# A nanobody against a tyrosine and an acidic helix

A tyrosine stood at the heart of this site, flanked by prolines and lying near a helix rich in acidic residues. It belonged to a Suppressor of fused domain protein from Actinomycetes, and the binder was a nanobody. All structures and binding outcomes here were predicted by computer, and none was measured in an assay.

Target sequence: MADFPPCDDVCGALEEHVRRFFGGRELEAFTWSAGPVLDQNPHFRVLRVRPKTRGGVWTYLSIGGWAATEGENHGLEFVLCTESADPRAVELLAMTAHYHRGGKLGLGHTVPIGEPWLPGSACDHLLVSLPYPFGPDLQTCHVGDRHVDFLWLLPITEAERAFKVASGLEALESRFDQVGLRYWQPGRPSAVRSDGRPEARSKDRM

Starting nanobody: DVQLQESGGGLVQAGGSLRLSCAASGSLSSFEKKGWWRQAPGKEREFVARISKKGKITLADSVKGRFTISIDSAENTLALQMNRLKPEDTAVYYCFAAGSSIYWGQGTQVTVSS

The predicted pose of the binder on its target:
Amino acid sequence: MADFPPCDDVCGALEEHVRRFFGGRELEAFTWSAGPVLDQNPHFRVLRVRPKTRGGVWTYLSIGGWAATEGENHGLEFVLCTESADPRAVELLAMTAHYHRGGKLGLGHTVPIGEPWLPGSACDHLLVSLPYPFGPDLQTCHVGDRHVDFLWLLPITEAERAFKVASGLEALESRFDQVGLRYWQPGRPSAVRSDGRPEARSKDRM
Amino acid sequence: DVQLQESGGGLVQAGGSLRLSCAASGSLSSFEKKGWWRQAPGKEREFVARISKKGKITLADSVKGRFTISIDSAENTLALQMNRLKPEDTAVYYCFAAGSSIYWGQGTQVTVSS
């Protein structure tokens, strides 16, 4: 089978997958009528999932990021978690999908935001990670012969990004896991000190 | 696909011990990471313990000194020894194996009564 389903069929199947995983939760779709996100996929949208309990985690998922590799049998979608409902999360997913079109993102890649992901946060990058809090029932969706993975966008600080470059993704993930990272909180402390930049610390003291 | 199946969960009094086991249909040694996550009622899934392909062990700070993770390559099983259990350890425990993708077990319930 060389043929792939039409674009709207793939987006529809992905949305059904997300709704099935979050069954019983309130979901809202955010769509665009115009703009660069539609250049890649005119059916692009973001789904927002309300937490089960007051004070729980909001989850945002892209539908349409897969189109960046439309001619291949593997595609990516992205997941972002927040402490509260915030339209900025919708914008960040659209930005990431656009970035993926140009740069082809994968596990361990980082996306610079150029500013805090949310007001008051030190996190100004997004790390593309496996969706450990959700597992394979969310991560993997098959649409015909096409395999689509939902990957986690984890807001990280510049210190954490630099630590990853210096010490590797596994080292950073171990620090996140050890501290029980509160990835949805904009005000969370960094899991690593600025020690990941020993050159800057040395020069600052001399 | 690798299939993972947990066993050893149950009800135990605070201060007690349980040993969880995870049997795998494919070689666990080939994965970059294998370990355990847990999910308590109303809470997000959280990391418990991991052992890397090279044998490096990582434990969540909340379980250090109480939990031990090990792998038996000959039996192709992953184990979690849980000692000095507390009511806050009550959760469904999931075995996982990860590389370019993640495989999870169905989970086993651990309930620690006071």
């Amino acid at each position: 089978m060389a043929d792939f389903p039409p674009c709207d069929d793939v987006c529809g199947a992905l949305e059904e997958h997300v709704r099935r995983f979050f069954g019983g939760r309130e979901l809202e779709a955010f769509t665009w009528s115009a703009g660069p996100v539609l250049d890649q996929n005119p059916h692009f949208r973001v789904l927002r999932v309300r937490p089960k309990t007051r004070g729980g985690v909001w989850t945002y998922l892209s539908i349409g990021g897969w189109a960046a590799t439309e001619g291949e049998n593997h595609g990516l979608e992205f997941v972002l978690c927040t402490e509260s409902a915030d339209p900025r999360a919708v914008e960040l997913l659209a930005m990431t999908a656009h970035y993926h079109r140009g740069g082809k993102l994968g596990l361990g890649h980082t996306v610079p935001i150029g500013e805090p992901w949310l007001p008051g946060s030190a996190c100004d990058h997004l790390l593309v990670s496996l969706p450990y809090p959700f597992g394979p029932d969310l991560q993997t969706c098959h649409v015909g012969d096409r395999h689509v993975d939902f990957l986690w966008l984890l807001p990280i600080t510049e210190a954490e990004r630099a630590f990853k470059v210096a010490s590797g993704l596994e080292a950073l993930e171990s620090r996140f896991d050890q501290v029980g990272l509160r990835y949805w909180q904009p005000g969370r402390p960094s899991a690593v000190r600025s020690d990941g930049r020993p050159e800057a610390r040395s020069k600052d003291r001399m | 696909d690798v299939q993972l199946q947990e066993s050893g969960g149950g009800l135990v009094q605070a201060g007690g011990s349980l040993r969880l086991s995870c049997a795998a249909s494919g070689s666990l040694s080939s994965f970059e990471k294998k370990g355990w996550w847990r999910q308590a009622p109303g809470k997000e899934r959280e990391f418990v313990a991991r052992i890397s392909k090279k044998g490096k062990i990582t434990l969540a700070d909340s379980v250090k000194g109480r939990f031990t993770i090990s792998i038996d390559s000959a039996e192709n099983t992953l184990a979690l020894q849980m000692n000095r259990l507390k009511p806050e350890d009550t959760a469904v425990y999931y075995c996982f194996a990860a590389g370019s993708s993640i495989y999870w077990g169905q989970g086993t319930q651990v309930t620690v009564s006071s």

Residues are numbered sequentially along each chain, without an antibody numbering scheme. At the outset, the target's Y132 was surrounded by the binder's W37, F96, I102 and W104. The binder's K33 and R50 faced the acidic helix, which carried E170, E173 and D177. Each variant was built on the working design, the best so far, and compared with it.

## CDR3 and the patch around Y132

Predicted binding with I102V worsened sharply. In the binder's CDR3, I102 had packed against the target's L130, P131 and Y132. Valine is also hydrophobic but one carbon shorter, and may have left that patch underfilled. The variant could not be placed with confidence, so its new contacts were unknown.

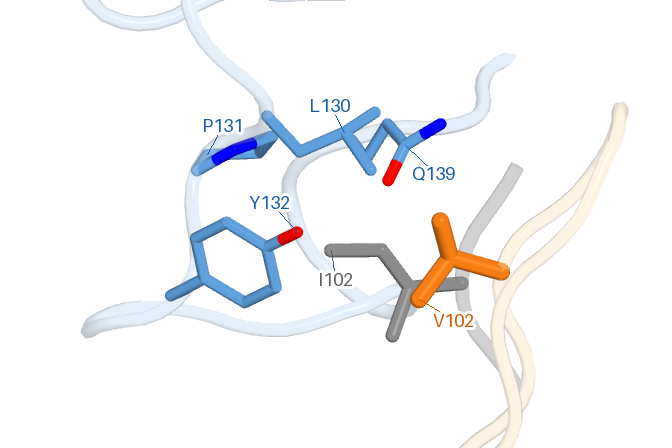
I102V laid onto the earlier pose beside L130, P131, Y132 and Q139, with the old side chain gray, the new one orange and target residues blue. Each close-up shows one of several predicted models, with close polar atoms joined by dashes; the discussion ignores those that don't recur across predictions.

The I102Q variant was likely a looser binder than the working design, according to the prediction. Glutamine has ample length, but its polar amide probably suited the leucine and the rings on the target less well. Its position on the target was uncertain too.

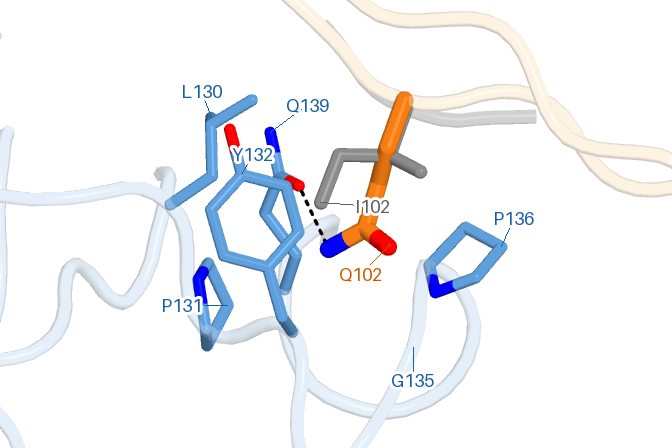
I102Q with the target's L130, P131, Y132 and Q139.

Judged against the working design, F96V greatly diminished predicted binding. F96, also in CDR3, had rested against the target's Y132. No dependable pose emerged, but a small branched side chain plausibly could not replace the broad face of an aromatic ring.

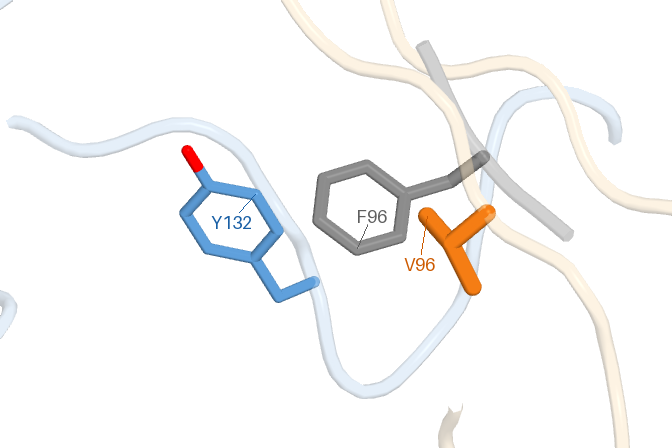
F96V with the target's Y132.

## The acidic helix and the flanks of Y132

When introduced into CDR2, R50N severely impaired predicted binding. R50 had formed salt bridges with the target's E170 and D177 and a hydrogen bond with S174. Asparagine is neutral and much shorter, so it may have fallen short of the helix, although the model settled on no clear arrangement.

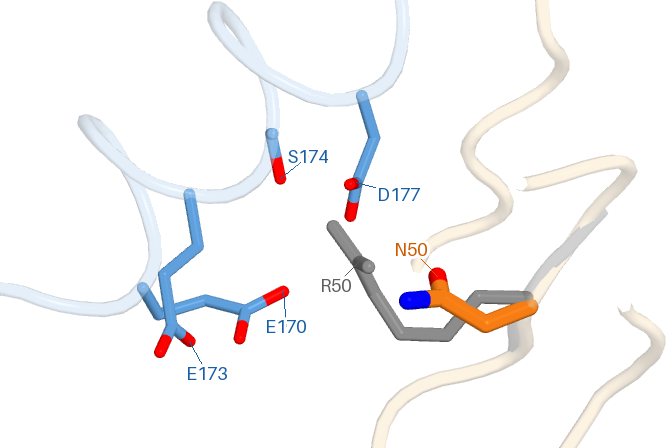
R50N laid onto the earlier pose, with the target's E170, E173, S174 and D177.

Computed binding with R50Q also worsened sharply, again without a reliable pose. Glutamine reaches one carbon farther than asparagine, but its amide apparently offered too little to replace arginine's hold on the helix.

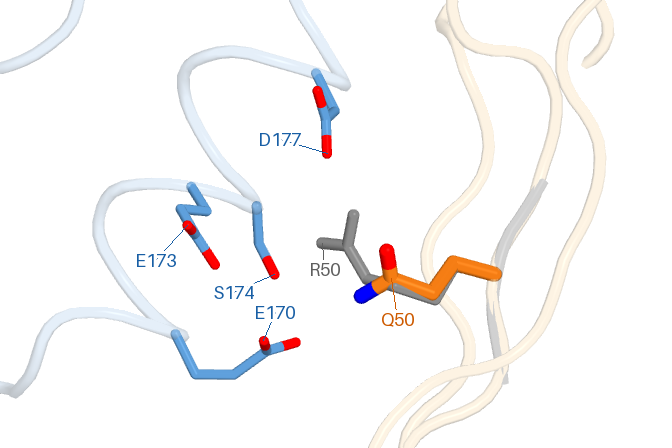
R50Q laid onto the earlier pose, with the target's E170, E173, S174 and D177.

Back in CDR3, I102Y was expected to bind far more loosely than the working design. The geometry was unresolved, but a rigid ring may have been too bulky for the space isoleucine had occupied against the target's L130, P131 and Y132.

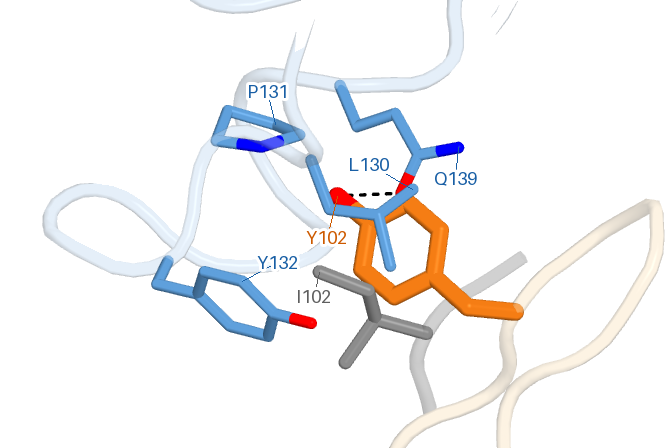
I102Y with the target's L130, P131, Y132 and Q139.

Against the working design, the combination of K33R, L59Y and A98V greatly diminished modelled binding. K33, in CDR1, had hydrogen-bonded to the target's Y132 and formed salt bridges with E170 and E173. L59 in CDR2 had only grazed Q178, as A98 in CDR3 had grazed L130 and Y132. Every swap added bulk, so crowding was possible, but the uncertain structure singled out none of them.

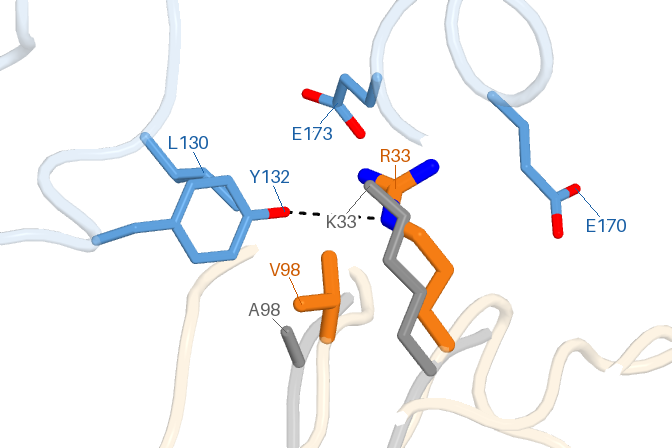
K33R and A98V with the target's L130, Y132, E170 and E173.

Introduced into CDR2, T58L impaired predicted binding. T58 had hydrogen-bonded to the target's S174 and packed against S174 and Q178. Leucine is larger and lacks a hydroxyl, and either difference could have mattered in a variant that found no convincing pose.

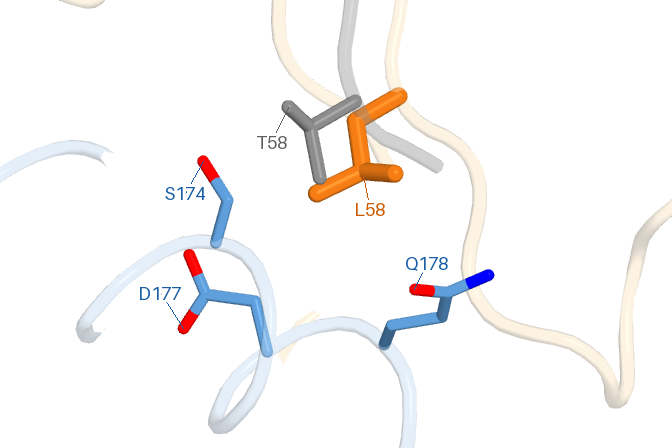
T58L with the target's S174, D177 and Q178.

Predicted binding with T58R worsened greatly, and its placement was also unreliable. A positive charge might seem suited to an acidic helix, but threonine's partners on the target were the neutral S174 and Q178. This spot seemed to prefer a compact hydroxyl to a long charged chain.

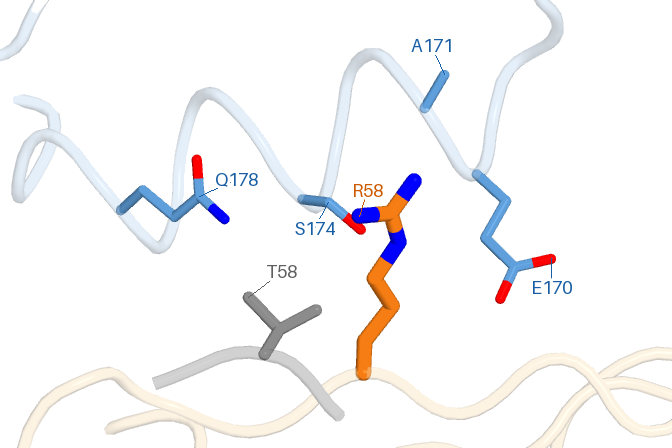
T58R with the target's E170, A171, S174 and Q178.

The CDR3 variant carrying F96I, G99W and S101T was computed to be a much looser binder. It removed the ring that had met the target's Y132, put a large side chain where glycine had skimmed L107 and L130, and altered the serine that had hydrogen-bonded to Q139. The loss echoed F96V, but with no trustworthy structure, any of these swaps could have contributed.

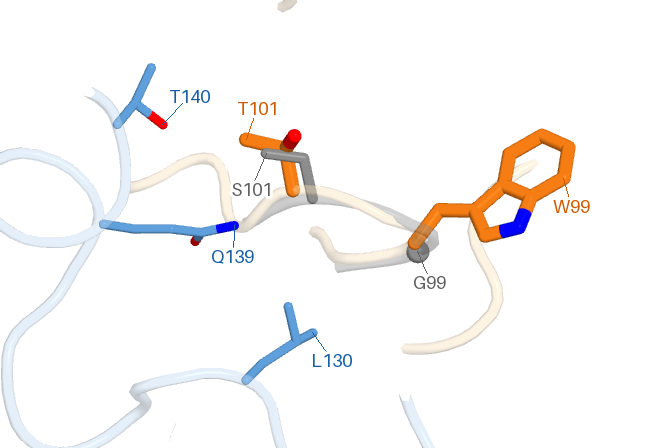
S101T and G99W with the target's L130, Q139 and T140.

Judged against the working design, K33N, T58N and I102D together sharply diminished predicted binding. They removed the positive charge facing the target's E170 and E173, replaced the hydroxyl at S174, and brought an acid to the hydrophobic patch around P131. Each was a plausible cost, and the poorly defined complex could not separate them.

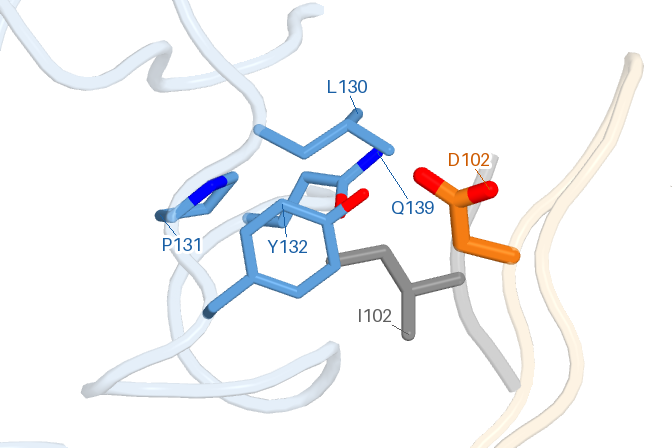
I102D laid onto the earlier pose, with the target's L130, P131, Y132 and Q139.

When introduced alone, R50V severely impaired modelled binding and left the pose in doubt. Valine has neither arginine's reach nor a polar tip for the target's E170, S174 and D177. Together with the amide swaps, it suggested that this position needed a large side chain able to donate hydrogen bonds. No swap had yet been kept.

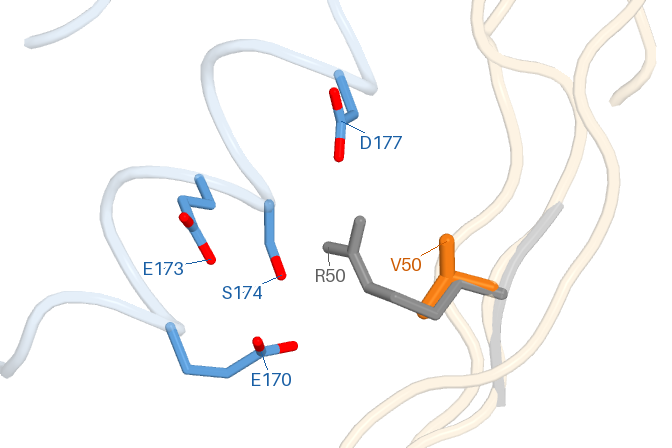
R50V laid onto the earlier pose, with the target's E170, E173, S174 and D177.

## CDR3 and the edge at Q139 and T140

Predicted binding with S101R improved greatly. Serine had hydrogen-bonded to the target's Q139, whereas arginine packed against Q139 and hydrogen-bonded to T140. Its long stem and polar tip probably let it use more of this edge. Elsewhere, the binder's D61 gained packing on Q178, while T58 lost its own and K33 lost its hydrogen bond to Y132. This variant became the working design.

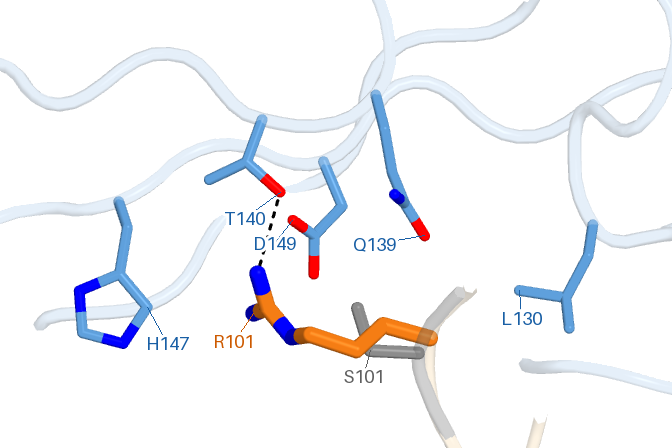
S101R with the target's L130, Q139, T140, H147 and D149.

On this new background, I102V was predicted to bind far more loosely than the working design. I102 had by then added packing and a backbone hydrogen bond with the target's Q139 to its contacts with L130, P131 and Y132. Valine again gave no reliable pose, suggesting that R101 could not make up for a shorter neighbor.

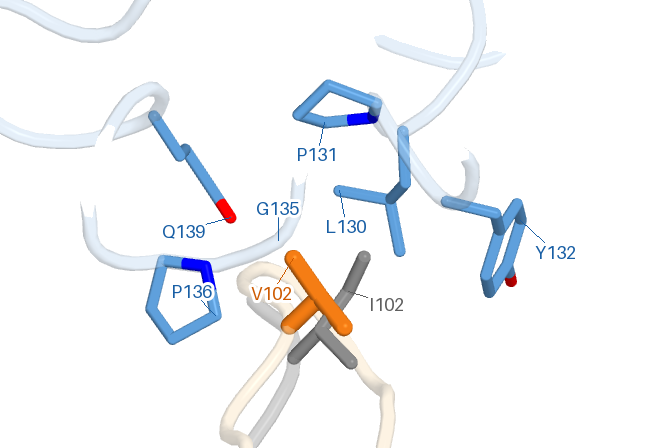
I102V with the target's L130, P131, Y132 and Q139.

Compared with the working design, I102W greatly diminished computed binding. Its contacts could not be established, but tryptophan, like tyrosine, was probably too broad to sit against the target's L130, P131 and Y132. Hydrophobicity alone did not seem to be enough.

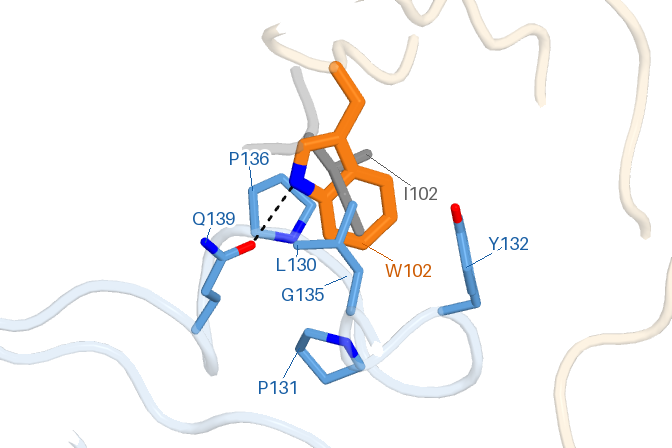
I102W with the target's L130, P131, Y132 and Q139.

When introduced into CDR3, S100R improved predicted binding. Serine had lightly brushed the target's L107 and L130, and arginine brushed only L130, so the local contacts did not explain the gain. Farther away, the binder's K33 regained a salt bridge to E170. Extra positive charge may have helped against an acidic target. The swap joined S101R in the working design.

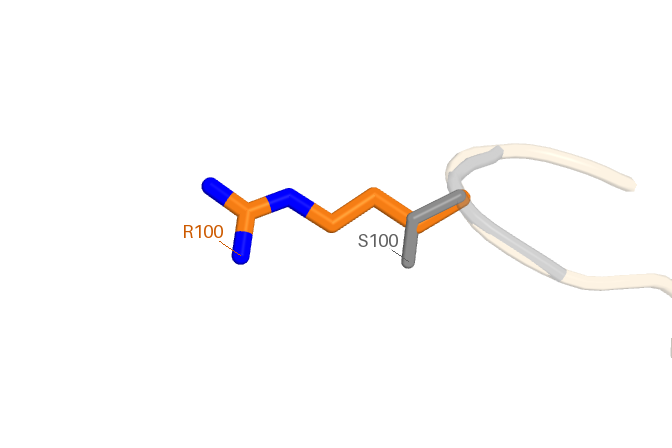
S100R, with no target residue close enough to be drawn.

## The helix and the tyrosine together

Predicted binding with R50Y, L59H and I102L together improved. Y50 gave up arginine's salt bridges but packed against the target's E170, S174 and D177, and hydrogen-bonded to the side chain of E170 and the backbone of E170 and S174. A large ring with a hydroxyl apparently served here without a charge. L102, the same size as isoleucine, kept the packing on L130, P131 and Y132 and the backbone bond to Q139, though it no longer packed on Q139. H59, like the leucine before it, hardly met Q178.

Elsewhere in the binder, K33 recovered its hydrogen bond to Y132 and traded its salt bridge with E170 for one with D177. S52 gained packing on E170, while E44 and R45 lost theirs on the target's V57 and P133. None of the swaps was tested alone, so the credit belonged to the set, which entered the working design.

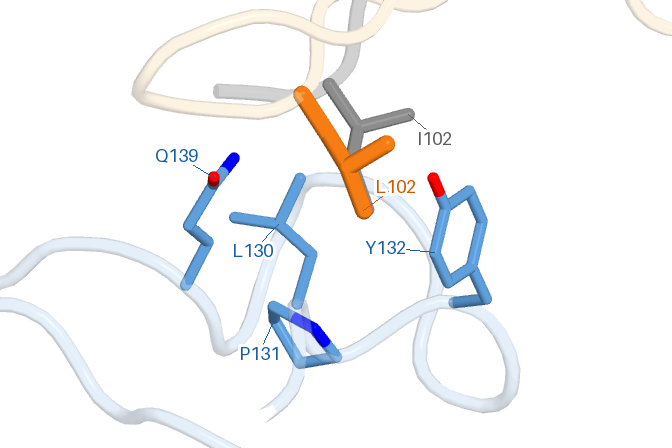
I102L with the target's L130, P131, Y132 and Q139.

The variant with K33R, A98P and R101H was expected to bind much more loosely than the working design. R33 kept the salt bridges to the target's E173 and D177 but lost the hydrogen bond to Y132. P98 packed on Y132 as alanine had. H101 lost the bond to T140 and made only glancing contact with Q139 and D149.

The binder's Y50 also lost its hydrogen bonds to E170, E32 came close to that like-charged residue, and R45 left G135. A new hydrogen bond from Y50 to S174 and packing of T58 on Q178 apparently did not compensate. No single swap could be blamed, and the set was dropped.

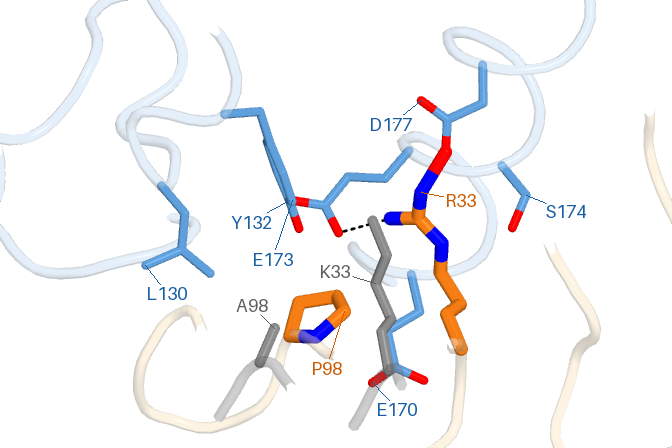
K33R and A98P with the target's L130, Y132, E170, E173, S174 and D177.

## What this target wants

The best design carried R50Y, L59H, S100R, S101R and I102L. It was predicted to bind far better than the starting nanobody, with a confidently modelled interface.

Final nanobody: DVQLQESGGGLVQAGGSLRLSCAASGSLSSFEKKGWWRQAPGKEREFVAYISKKGKITHADSVKGRFTISIDSAENTLALQMNRLKPEDTAVYYCFAAGRRLYWGQGTQVTVSS

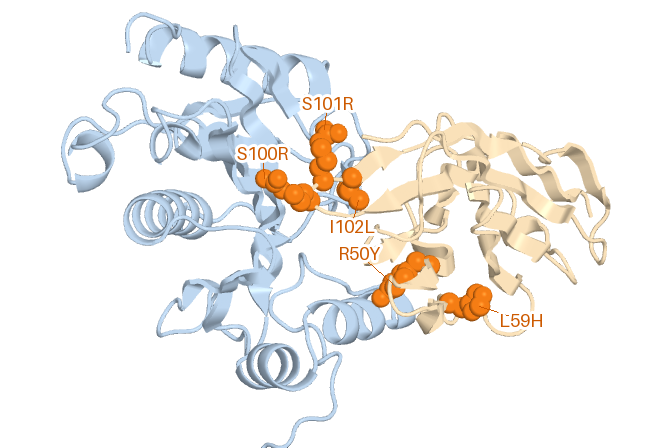
The final complex, with the target pale blue, the binder pale orange and the side chains that differ from the start as orange spheres.

The predictions favored a close hydrophobic fit around the target's Y132, supplied by the binder's W37, F96, A98, L102 and W104. Position 96 did best with its aromatic ring. Position 102 suited isoleucine or leucine, while smaller, polar or aromatic replacements fared poorly.

Along the acidic helix, they favored a large hydrogen-bonding residue at binder position 50, either arginine or, within its set of swaps, tyrosine. Asparagine, glutamine and valine were choices to avoid there. The compact T58 suited the target's S174 better than leucine or arginine did. K33 linked Y132 to the helix and appeared worth keeping, although it was only ever replaced alongside other swaps. In the final model, the binder's K56 added a salt bridge to E170, F47 packed on D177, and D61 hydrogen-bonded to Q178.

At the edge of the site, the predictions favored arginine at binder position 101, long enough to lie against the target's Q139 and reach T140. They also favored arginine at position 100, though it made almost no direct contact.